Side-chain recognition between a minibinder and a MarR transcriptional regulator

The site on this MarR transcriptional regulator posed a problem of mixed chemistry. A tyrosine and small aliphatic groups lay among acidic and basic side chains, on a surface assembled from helix, loop and strand. A partner for such a surface has to cover nonpolar atoms while leaving nearby charges either paired or in water.

Target sequence: MAGAKHSLMKTILPIELIRRLDPSDSLSASTVLMLLYIMQYPDSTIKKLEQVTEMTRSSASRHILVLTERGDKARARVGLGLVSTYEDAEDARVKRVKLTSKGERLLADITKIMET

Starting sequence of the 86-residue minibinder: MSELEKLQAEGKRRFREIMETSTLEQATDRFARFLEDVIREAERRGIDSFKTNDFLIDVTVLAKKGLRLMAASGGKLSAAALAALQ

This is the structural model for those sequences.
């Protein structure tokens, strides 16, 4: 007997909500994973996000760019506007990542799914 | 100890207990609840959210390693595997 013994809808629905925001419909699983960790640990440094996602610095940077308003121009990827990067208040060489208002609204929708 | 240091110490003890006493199925749920509880408690104590999240992401790195080891062994972590999570 194949198939899930437990419902996967609490996994499926958040991914569907995120996918709907990408007009190219080519959002990678790594970008989705990065977004979810940014939602889970707001204002984390990019270095800690590299560690928890197990991405290289260049890979993490590319996925974060896709999530910002700018996007990844080198790869012609339109930015989703869900996060923004900013300099740490105590060390300007350290970059942190936060949700935008759009990202916060998406988090609120995901949170409603998880609370059901 | 500062309130942050107290929270970190309490959190590390609970994390270790979760990893020591859980099967894979139990550990996933217990870790999720652990994260929620620490966030709530940090807010109640007025602990800076940046420092709380820095702690939690570090613990998450360790939790991912522990869950992989549980999955590979099919059971609870050995004492040696648990020590390696430090």
């Amino acid at each position: 007997m194949a198939g899930a013994k437990h419902s996967l809808m609490k996994t499926i629905l958040p991914i569907e909500l995120i996918r709907r925001l990408d007009p190219s419909d080519s959002l990678s699983a790594s970008t989705v994973l990065m977004l979810l960790y940014i939602m889970q640990y707001p204002d984390s440094t990019i270095k800690k996000l590299e560690q928890v996602t197990e991405m290289t610095r260049s890979s993490a940077s590319r996925h974060i760019l896709v999530l910002t308003e700018r996007g990844d121009k080198a790869r012609a990827r339109v930015g989703l506007g869900l996060v923004s990067t900013y300099e740490d208040a105590e060390d300007a060489r350290v970059k942190r990542v936060k949700l935008t208002s759009k990202g916060e609204r998406l988090l609120a929708d995901i949170t409603k799914i998880m609370e059901t | 100890m500062s309130e942050l240091e107290k929270l970190q110490a309490e959190g590390k003890r609970r994390f270790r207990e979760i990893m020591e006493t859980s099967t894979l199925e139990q550990a996933t749920d217990r870790f999720a609840r652990f994260l929620e509880d620490v966030i709530r408690e940090a807010e109640r104590r007025g602990i800076d959210s940046f420092k709380t999240n820095d702690f939690l992401i570090d613990v998450t790195v360790l939790a991912k390693k522990g869950l992989r080891l549980m999955a590979a062994s099919g059971g609870k972590l050995s004492a040696a595997a648990l020590a390696a999570l430090q």

All structures and outcomes described here were computed, and none was measured.

In the starting model, the binder presented its third helix to the site. Binder residues L56, I57, T60 and V61 covered the region around target Y41 and V52. Salt bridges flanked this patch, joining binder D54 to target R96, binder D58 to target K48, and binder K64 and R68 to target E54. Each mutant was compared with the parent sequence, meaning the best design up to that point.

1. For the I57->R mutant, predicted affinity for the target fell sharply relative to the parent sequence. Binder I57 had rested against target Y41, K48 and V52, whereas the arginine mutant could not be placed reliably. A long cationic side chain was probably ill suited to a nonpolar patch beside a lysine.

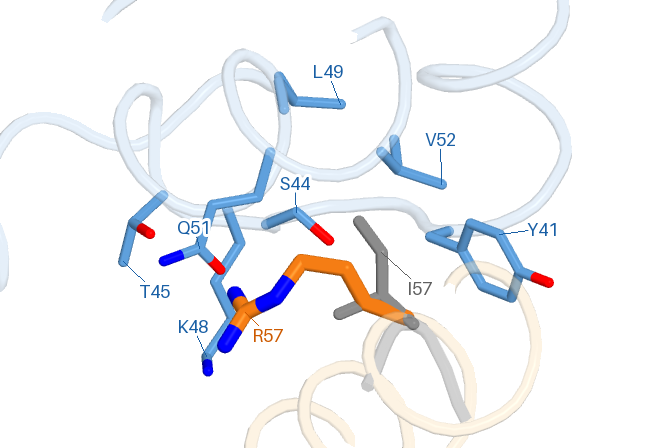
I57->R is overlaid on the earlier pose near target Y41, K48 and V52, with the old side chain gray, the new one orange and target residues blue. Dashes in these pictures mark polar contacts in a single prediction; the text follows the consensus of the predictions, so the two can differ.

2. The mutation I57->Q was expected to weaken the complex greatly. Again, no dependable binding geometry emerged. Since glutamine is neutral, charge alone could not account for both results, and the likelier common cause was the loss of a hydrocarbon surface against target Y41 and V52.

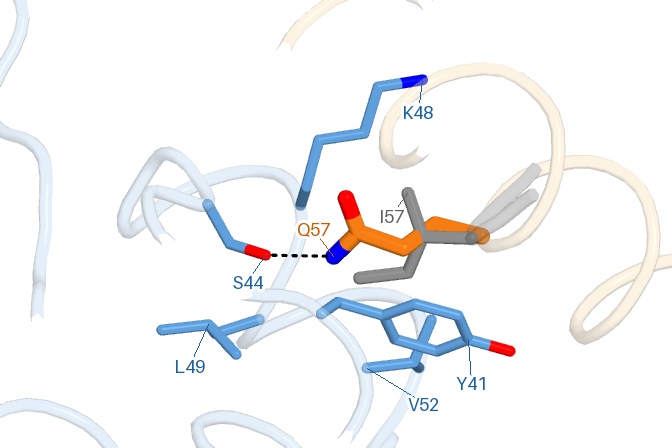
I57->Q is shown with target Y41, K48 and V52.

3. With N53->F, modelled affinity was neither appreciably raised nor lowered. Binder N53, in the third helix, had touched target Y41 and formed a hydrogen bond to the backbone of P42. Phenylalanine lay against both loop residues, so added packing may have offset the lost bond. The parent sequence was retained.

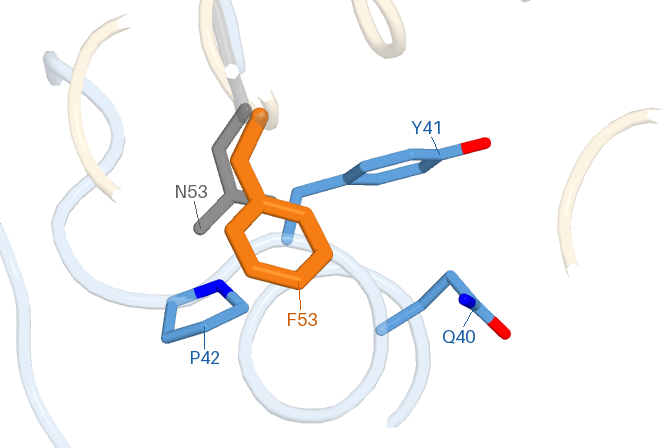
N53->F is shown beside target Q40, Y41 and P42.

4. For the L56->I mutant, computed affinity fell. Binder L56 had leaned on target Y41, and its replacement left the arrangement of the complex uncertain. The two side chains are hydrophobic isomers, which suggested that shape mattered here: isoleucine branches closer to the backbone and is somewhat less favorable in a helix.

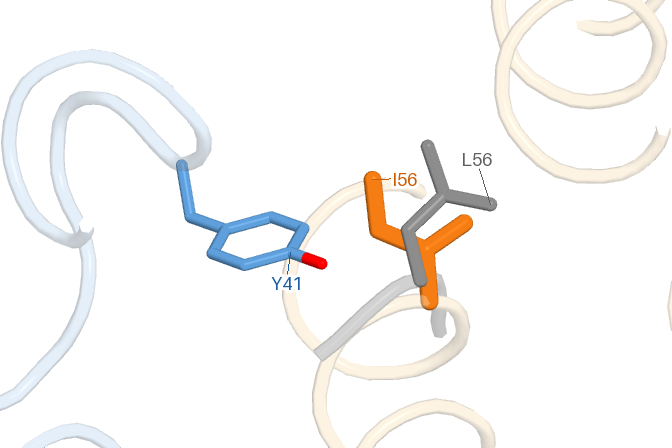
L56->I is shown with target Y41.

5. The mutation I39->R was predicted to strengthen the complex. In the binder's second helix, I39 had only grazed target Q40. Arginine formed a hydrogen bond to that residue's backbone, although binder N53 lost its packing against target Y41. A long hydrogen-bond donor apparently suited this peripheral position, and the mutant became the parent sequence.

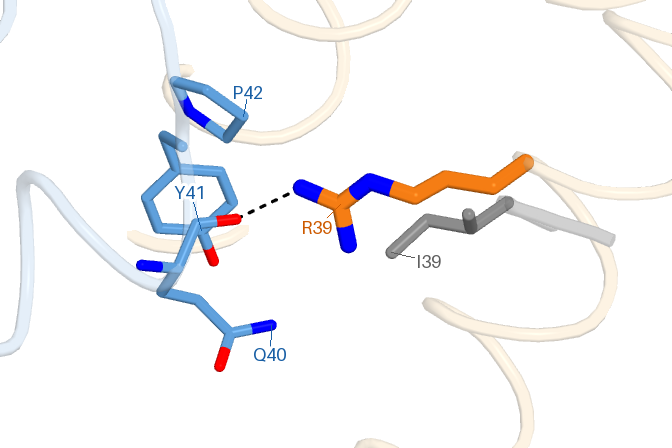
I39->R is shown near target Q40, Y41 and P42.

6. With L56->G and I57->T together, predicted affinity was greatly lowered. The original binder residues had both covered target Y41, with I57 also reaching K48 and V52, and no trustworthy pose remained without them. Glycine removes a side chain and loosens helices, while threonine is smaller and more polar than isoleucine. Either could have contributed.

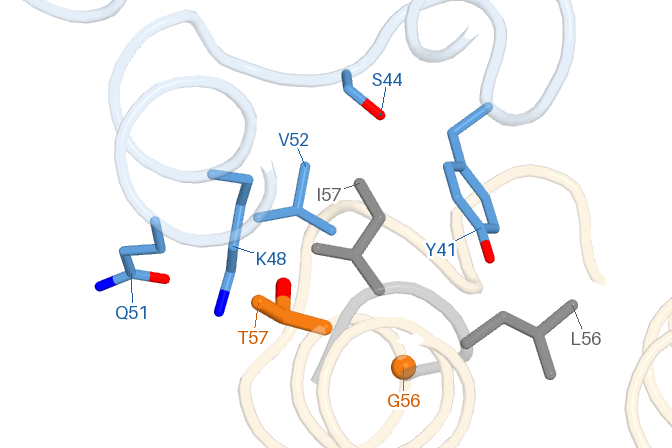
L56->G and I57->T are overlaid on the earlier pose near target Y41, K48 and V52.

7. For the mutant combining I57->V and D58->E, modelled affinity fell. Valine still met target Y41, K48 and V52, and glutamate preserved the salt bridge to target K48 while also packing against it. The contacts therefore did not explain the decline, and neither conservative mutation could be singled out.

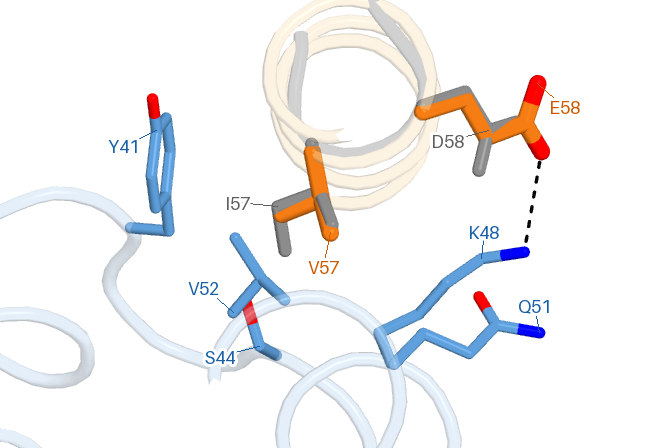
I57->V and D58->E are shown with target Y41, K48 and V52.

8. The mutation L56->I, now made in the parent sequence carrying R39, was expected to weaken the complex greatly. This time isoleucine lay against target Y41 as leucine had, and binder N53 regained contact with the same tyrosine. These contacts offered no reason for the loss, but leucine was preferred in both backgrounds, consistent with a requirement for its shape.

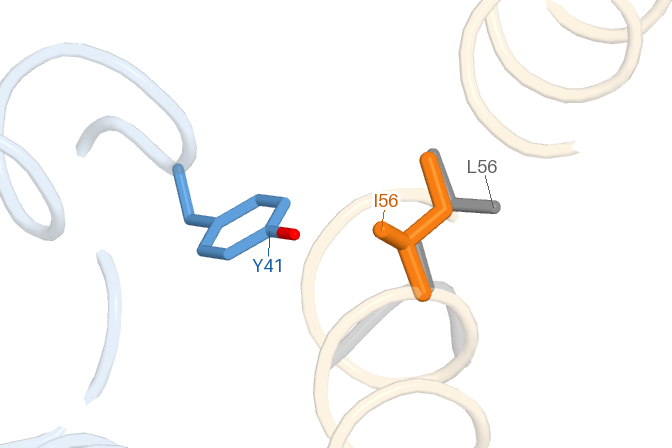
L56->I is shown beside target Y41.

9. With F50->A, computed affinity was raised. Binder F50, in the third helix, had packed against target D43 and R96, which alanine scarcely reached. Elsewhere, binder K51 gained a salt bridge to target E90 and binder N53 returned to target Y41, while binder D54 ceased to pack on target K48. Removing an aromatic ring from charged surroundings may have let the helix settle differently. A50 was carried forward.

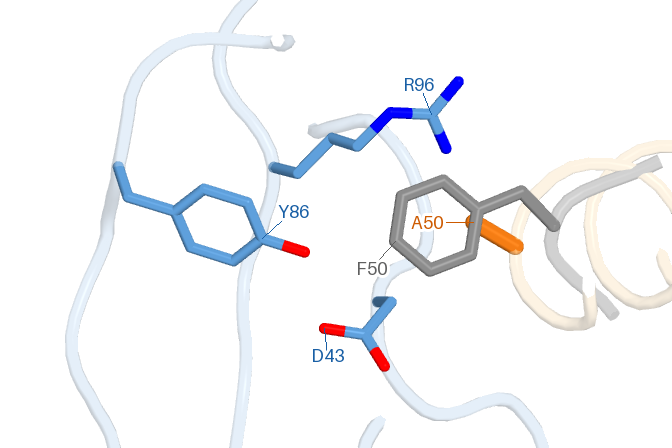
F50->A is shown with target D43, Y86 and R96.

10. For the mutant bearing I57->W and K64->V, predicted affinity fell steeply. No reliable complex was obtained. Tryptophan may have been too bulky for the space between target Y41, K48 and V52. Valine, for its part, could reproduce neither the salt bridge from binder K64 to target E54 nor its hydrogen bond to the target V52 backbone. The two effects were not separated.

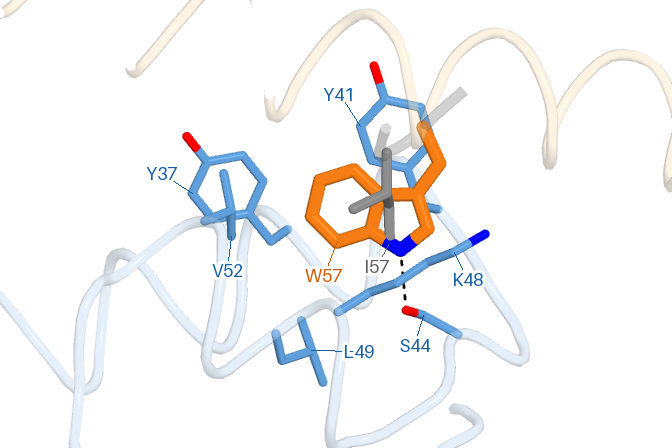
I57->W is shown among target Y37, Y41, K48 and V52.

11. The mutation R40->A was predicted to leave the complex essentially unchanged in strength. Neither arginine nor alanine at this position in the binder's second helix made lasting contact with the target, so there was presumably little to gain or lose. The parent sequence kept R40.

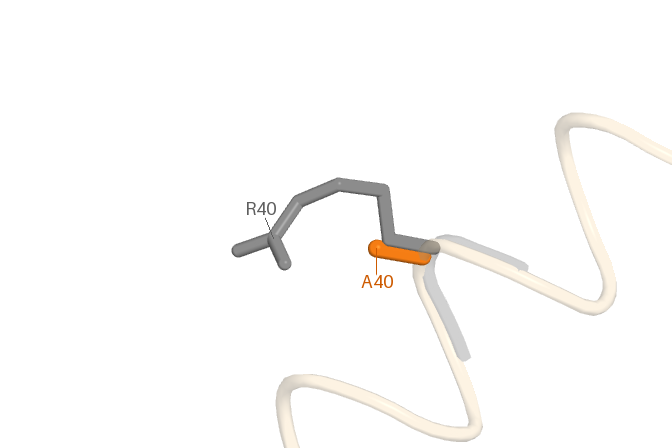
R40->A is shown with no target residue close enough to be drawn.

12. With A50->N and I57->Q, modelled affinity was lowered substantially. Binder A50 had made only marginal contact with target D43 and R96, whereas I57 had occupied the nonpolar patch, and the mutant had no well-defined pose. Glutamine at 57 had already been very damaging alone and could have sufficed here, leaving the effect of asparagine unknown.

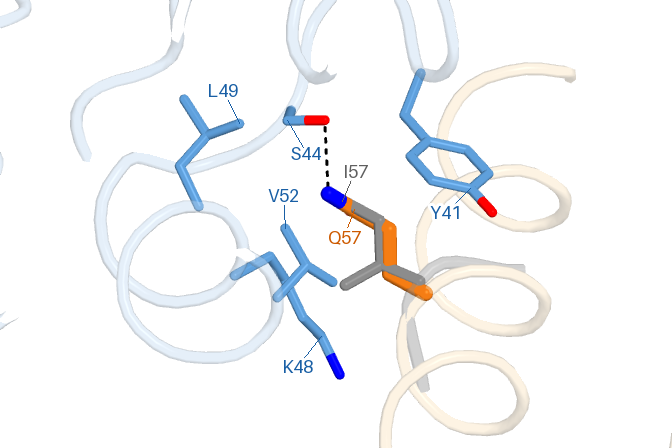
I57->Q is shown near target Y41, K48 and V52.

13. For the mutant combining L35->V and A50->I, computed affinity rose. Valine in the binder's second helix brushed target Q40 and Y41 as lightly as leucine had. Isoleucine packed against target D43, and binder D54 recovered its packing on target K48. A medium-sized aliphatic group at 50 may have supplied contact without the bulk of phenylalanine, although neither mutation was tested alone. Both entered the parent sequence.

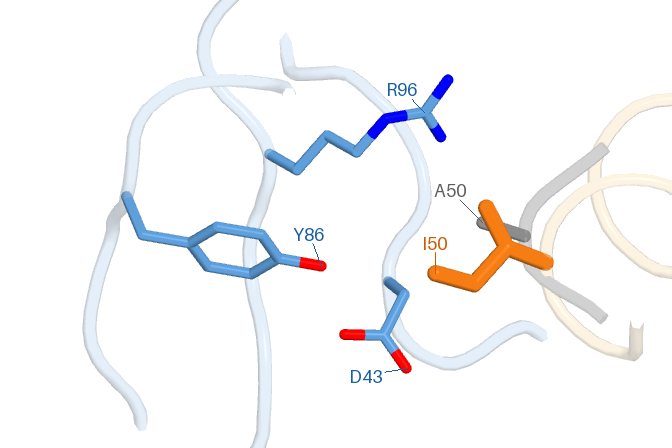
A50->I is shown with target D43, Y86 and R96.

14. Together, L56->W and D58->E were expected to weaken the complex severely. The parent residues had engaged target Y41 and K48, respectively, but the mutant could not be positioned with confidence. The indole may have crowded the tyrosine. Glutamate at 58 had also appeared in an earlier unfavorable pair, however, and could have shared responsibility.

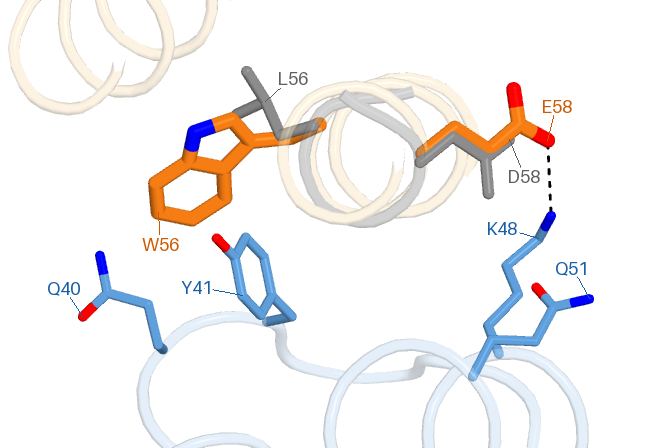
L56->W and D58->E are shown with target Q40, Y41, K48 and Q51.

15. With R39->E and I57->L, predicted affinity was lowered. Leucine retained the contacts of isoleucine with target Y41, K48 and V52, while glutamate lost the hydrogen bond to the target Q40 backbone. The visible change thus lay at binder position 39, though a subtler cost of leucine could not be excluded.

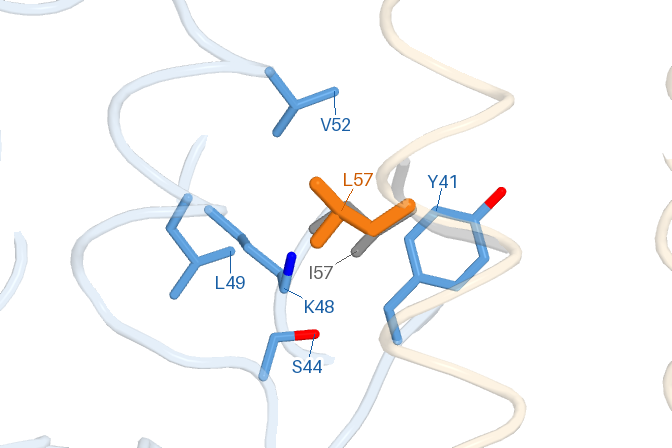
I57->L is shown among target Y41, K48, L49 and V52.

16. For R39->E alone, modelled affinity also fell. Glutamate hardly reached target Q40, and a new contact between binder I57 and target L49 did not compensate. A carboxylate cannot donate a hydrogen bond to a backbone carbonyl, so the result supported the inference that arginine served as a donor. This mutation could also have accounted for the preceding decline.

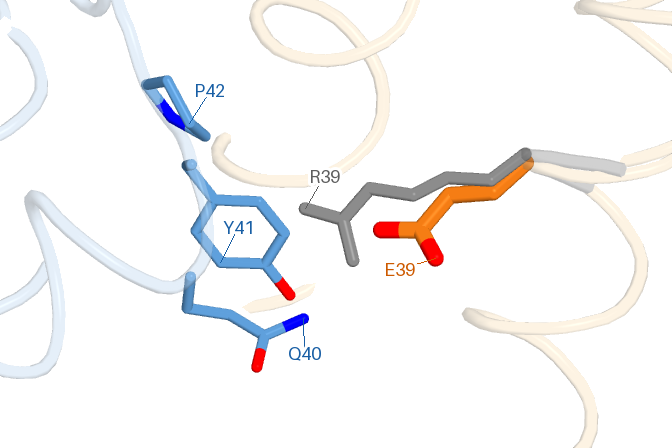
R39->E is shown near target Q40, Y41 and P42.

17. The pair F31->W and V35->G was predicted to weaken the complex. Both positions lay in the binder's second helix. Tryptophan, like phenylalanine, only skimmed target Y41, and glycine gave up the faint contact of valine with target Q40 and Y41. Such small differences explained little, and the cost may instead have arisen in the binder's own helix stability or packing.

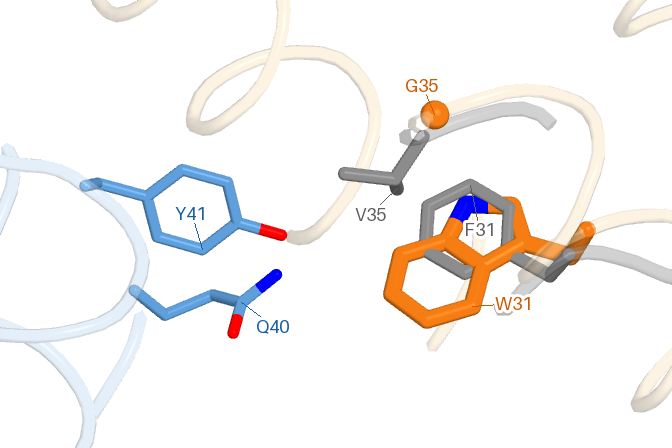
F31->W and V35->G are shown with target Q40 and Y41.

18. With N53->Q and D58->G, computed affinity was greatly lowered. Packing at binder position 53 shifted from target Y41 to P42, and glycine abolished the salt bridge to target K48. Reduced coverage of the tyrosine, a lost charge pair and a more flexible helix were all plausible contributors.

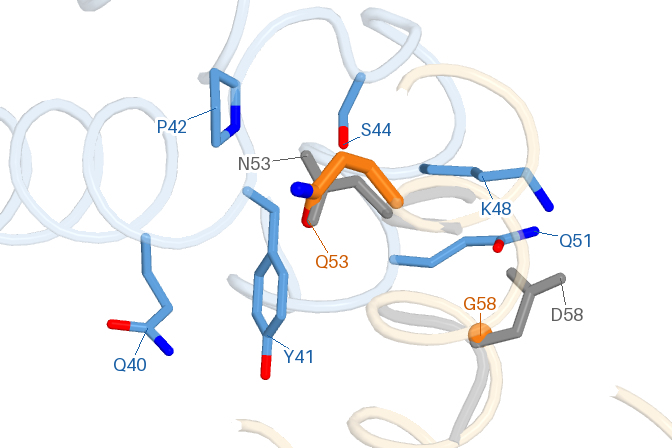
N53->Q and D58->G are shown with target Y41, P42 and K48.

19. For the mutant bearing R39->K and L56->M, predicted affinity fell sharply. Lysine kept the positive charge but lost the hydrogen bond to the target Q40 backbone. Methionine still touched target Y41, while binder D54 no longer packed against target K48. Conserving charge and hydrophobicity was apparently insufficient, although the share of each mutation remained unresolved.

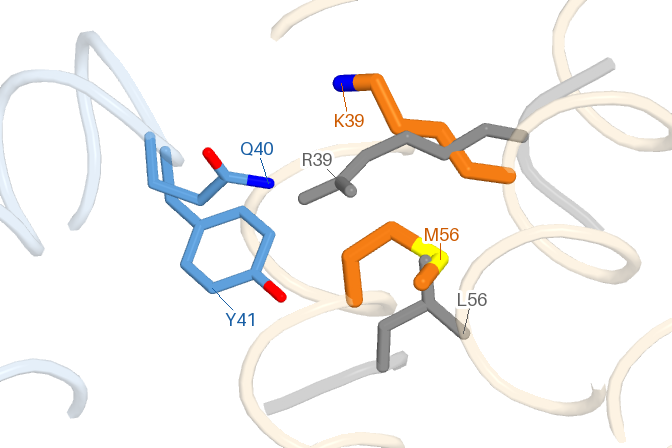
R39->K and L56->M are shown near target Q40 and Y41, with the old binder overlaid on the new pose.

The best design overall was mutant 13, which differed from the start by L35->V, I39->R and F50->I. It was predicted to bind far better than the starting design, and its interface was modelled with confidence.

Final sequence: MSELEKLQAEGKRRFREIMETSTLEQATDRFARFVEDVRREAERRGIDSIKTNDFLIDVTVLAKKGLRLMAASGGKLSAAALAALQ

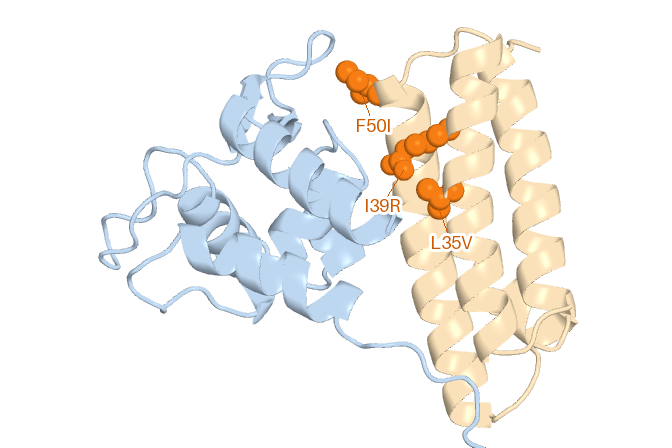
The final complex is shown with the target pale blue, the binder pale orange and the side chains that differ from the start as orange spheres.

Taken together, the predictions favored a helix that covered target Y41 and V52 with closely fitted side chains. Leucine at binder position 56 and isoleucine at 57 were preferred, accompanied by N53, V61 and T60, whose hydroxyl group could hydrogen-bond to the tyrosine. Around this center, the favored design paired binder D54 and D58 with target R96 and K48, and binder K64 and R68 with target E54. Support for those pairs, and for T60 and V61, came mainly from the modelled contacts, since none of these residues was mutated alone.

At the edges, the predictions favored arginine at binder position 39, where it reached the target Q40 backbone, and alanine or isoleucine over phenylalanine at 50, with isoleucine tested only alongside V35. They tolerated phenylalanine at binder position 53 and alanine at 40. They disfavored polar or charged residues at 57, isoleucine at 56, glutamate at 39, and every combination that put glycine into the helices facing the target.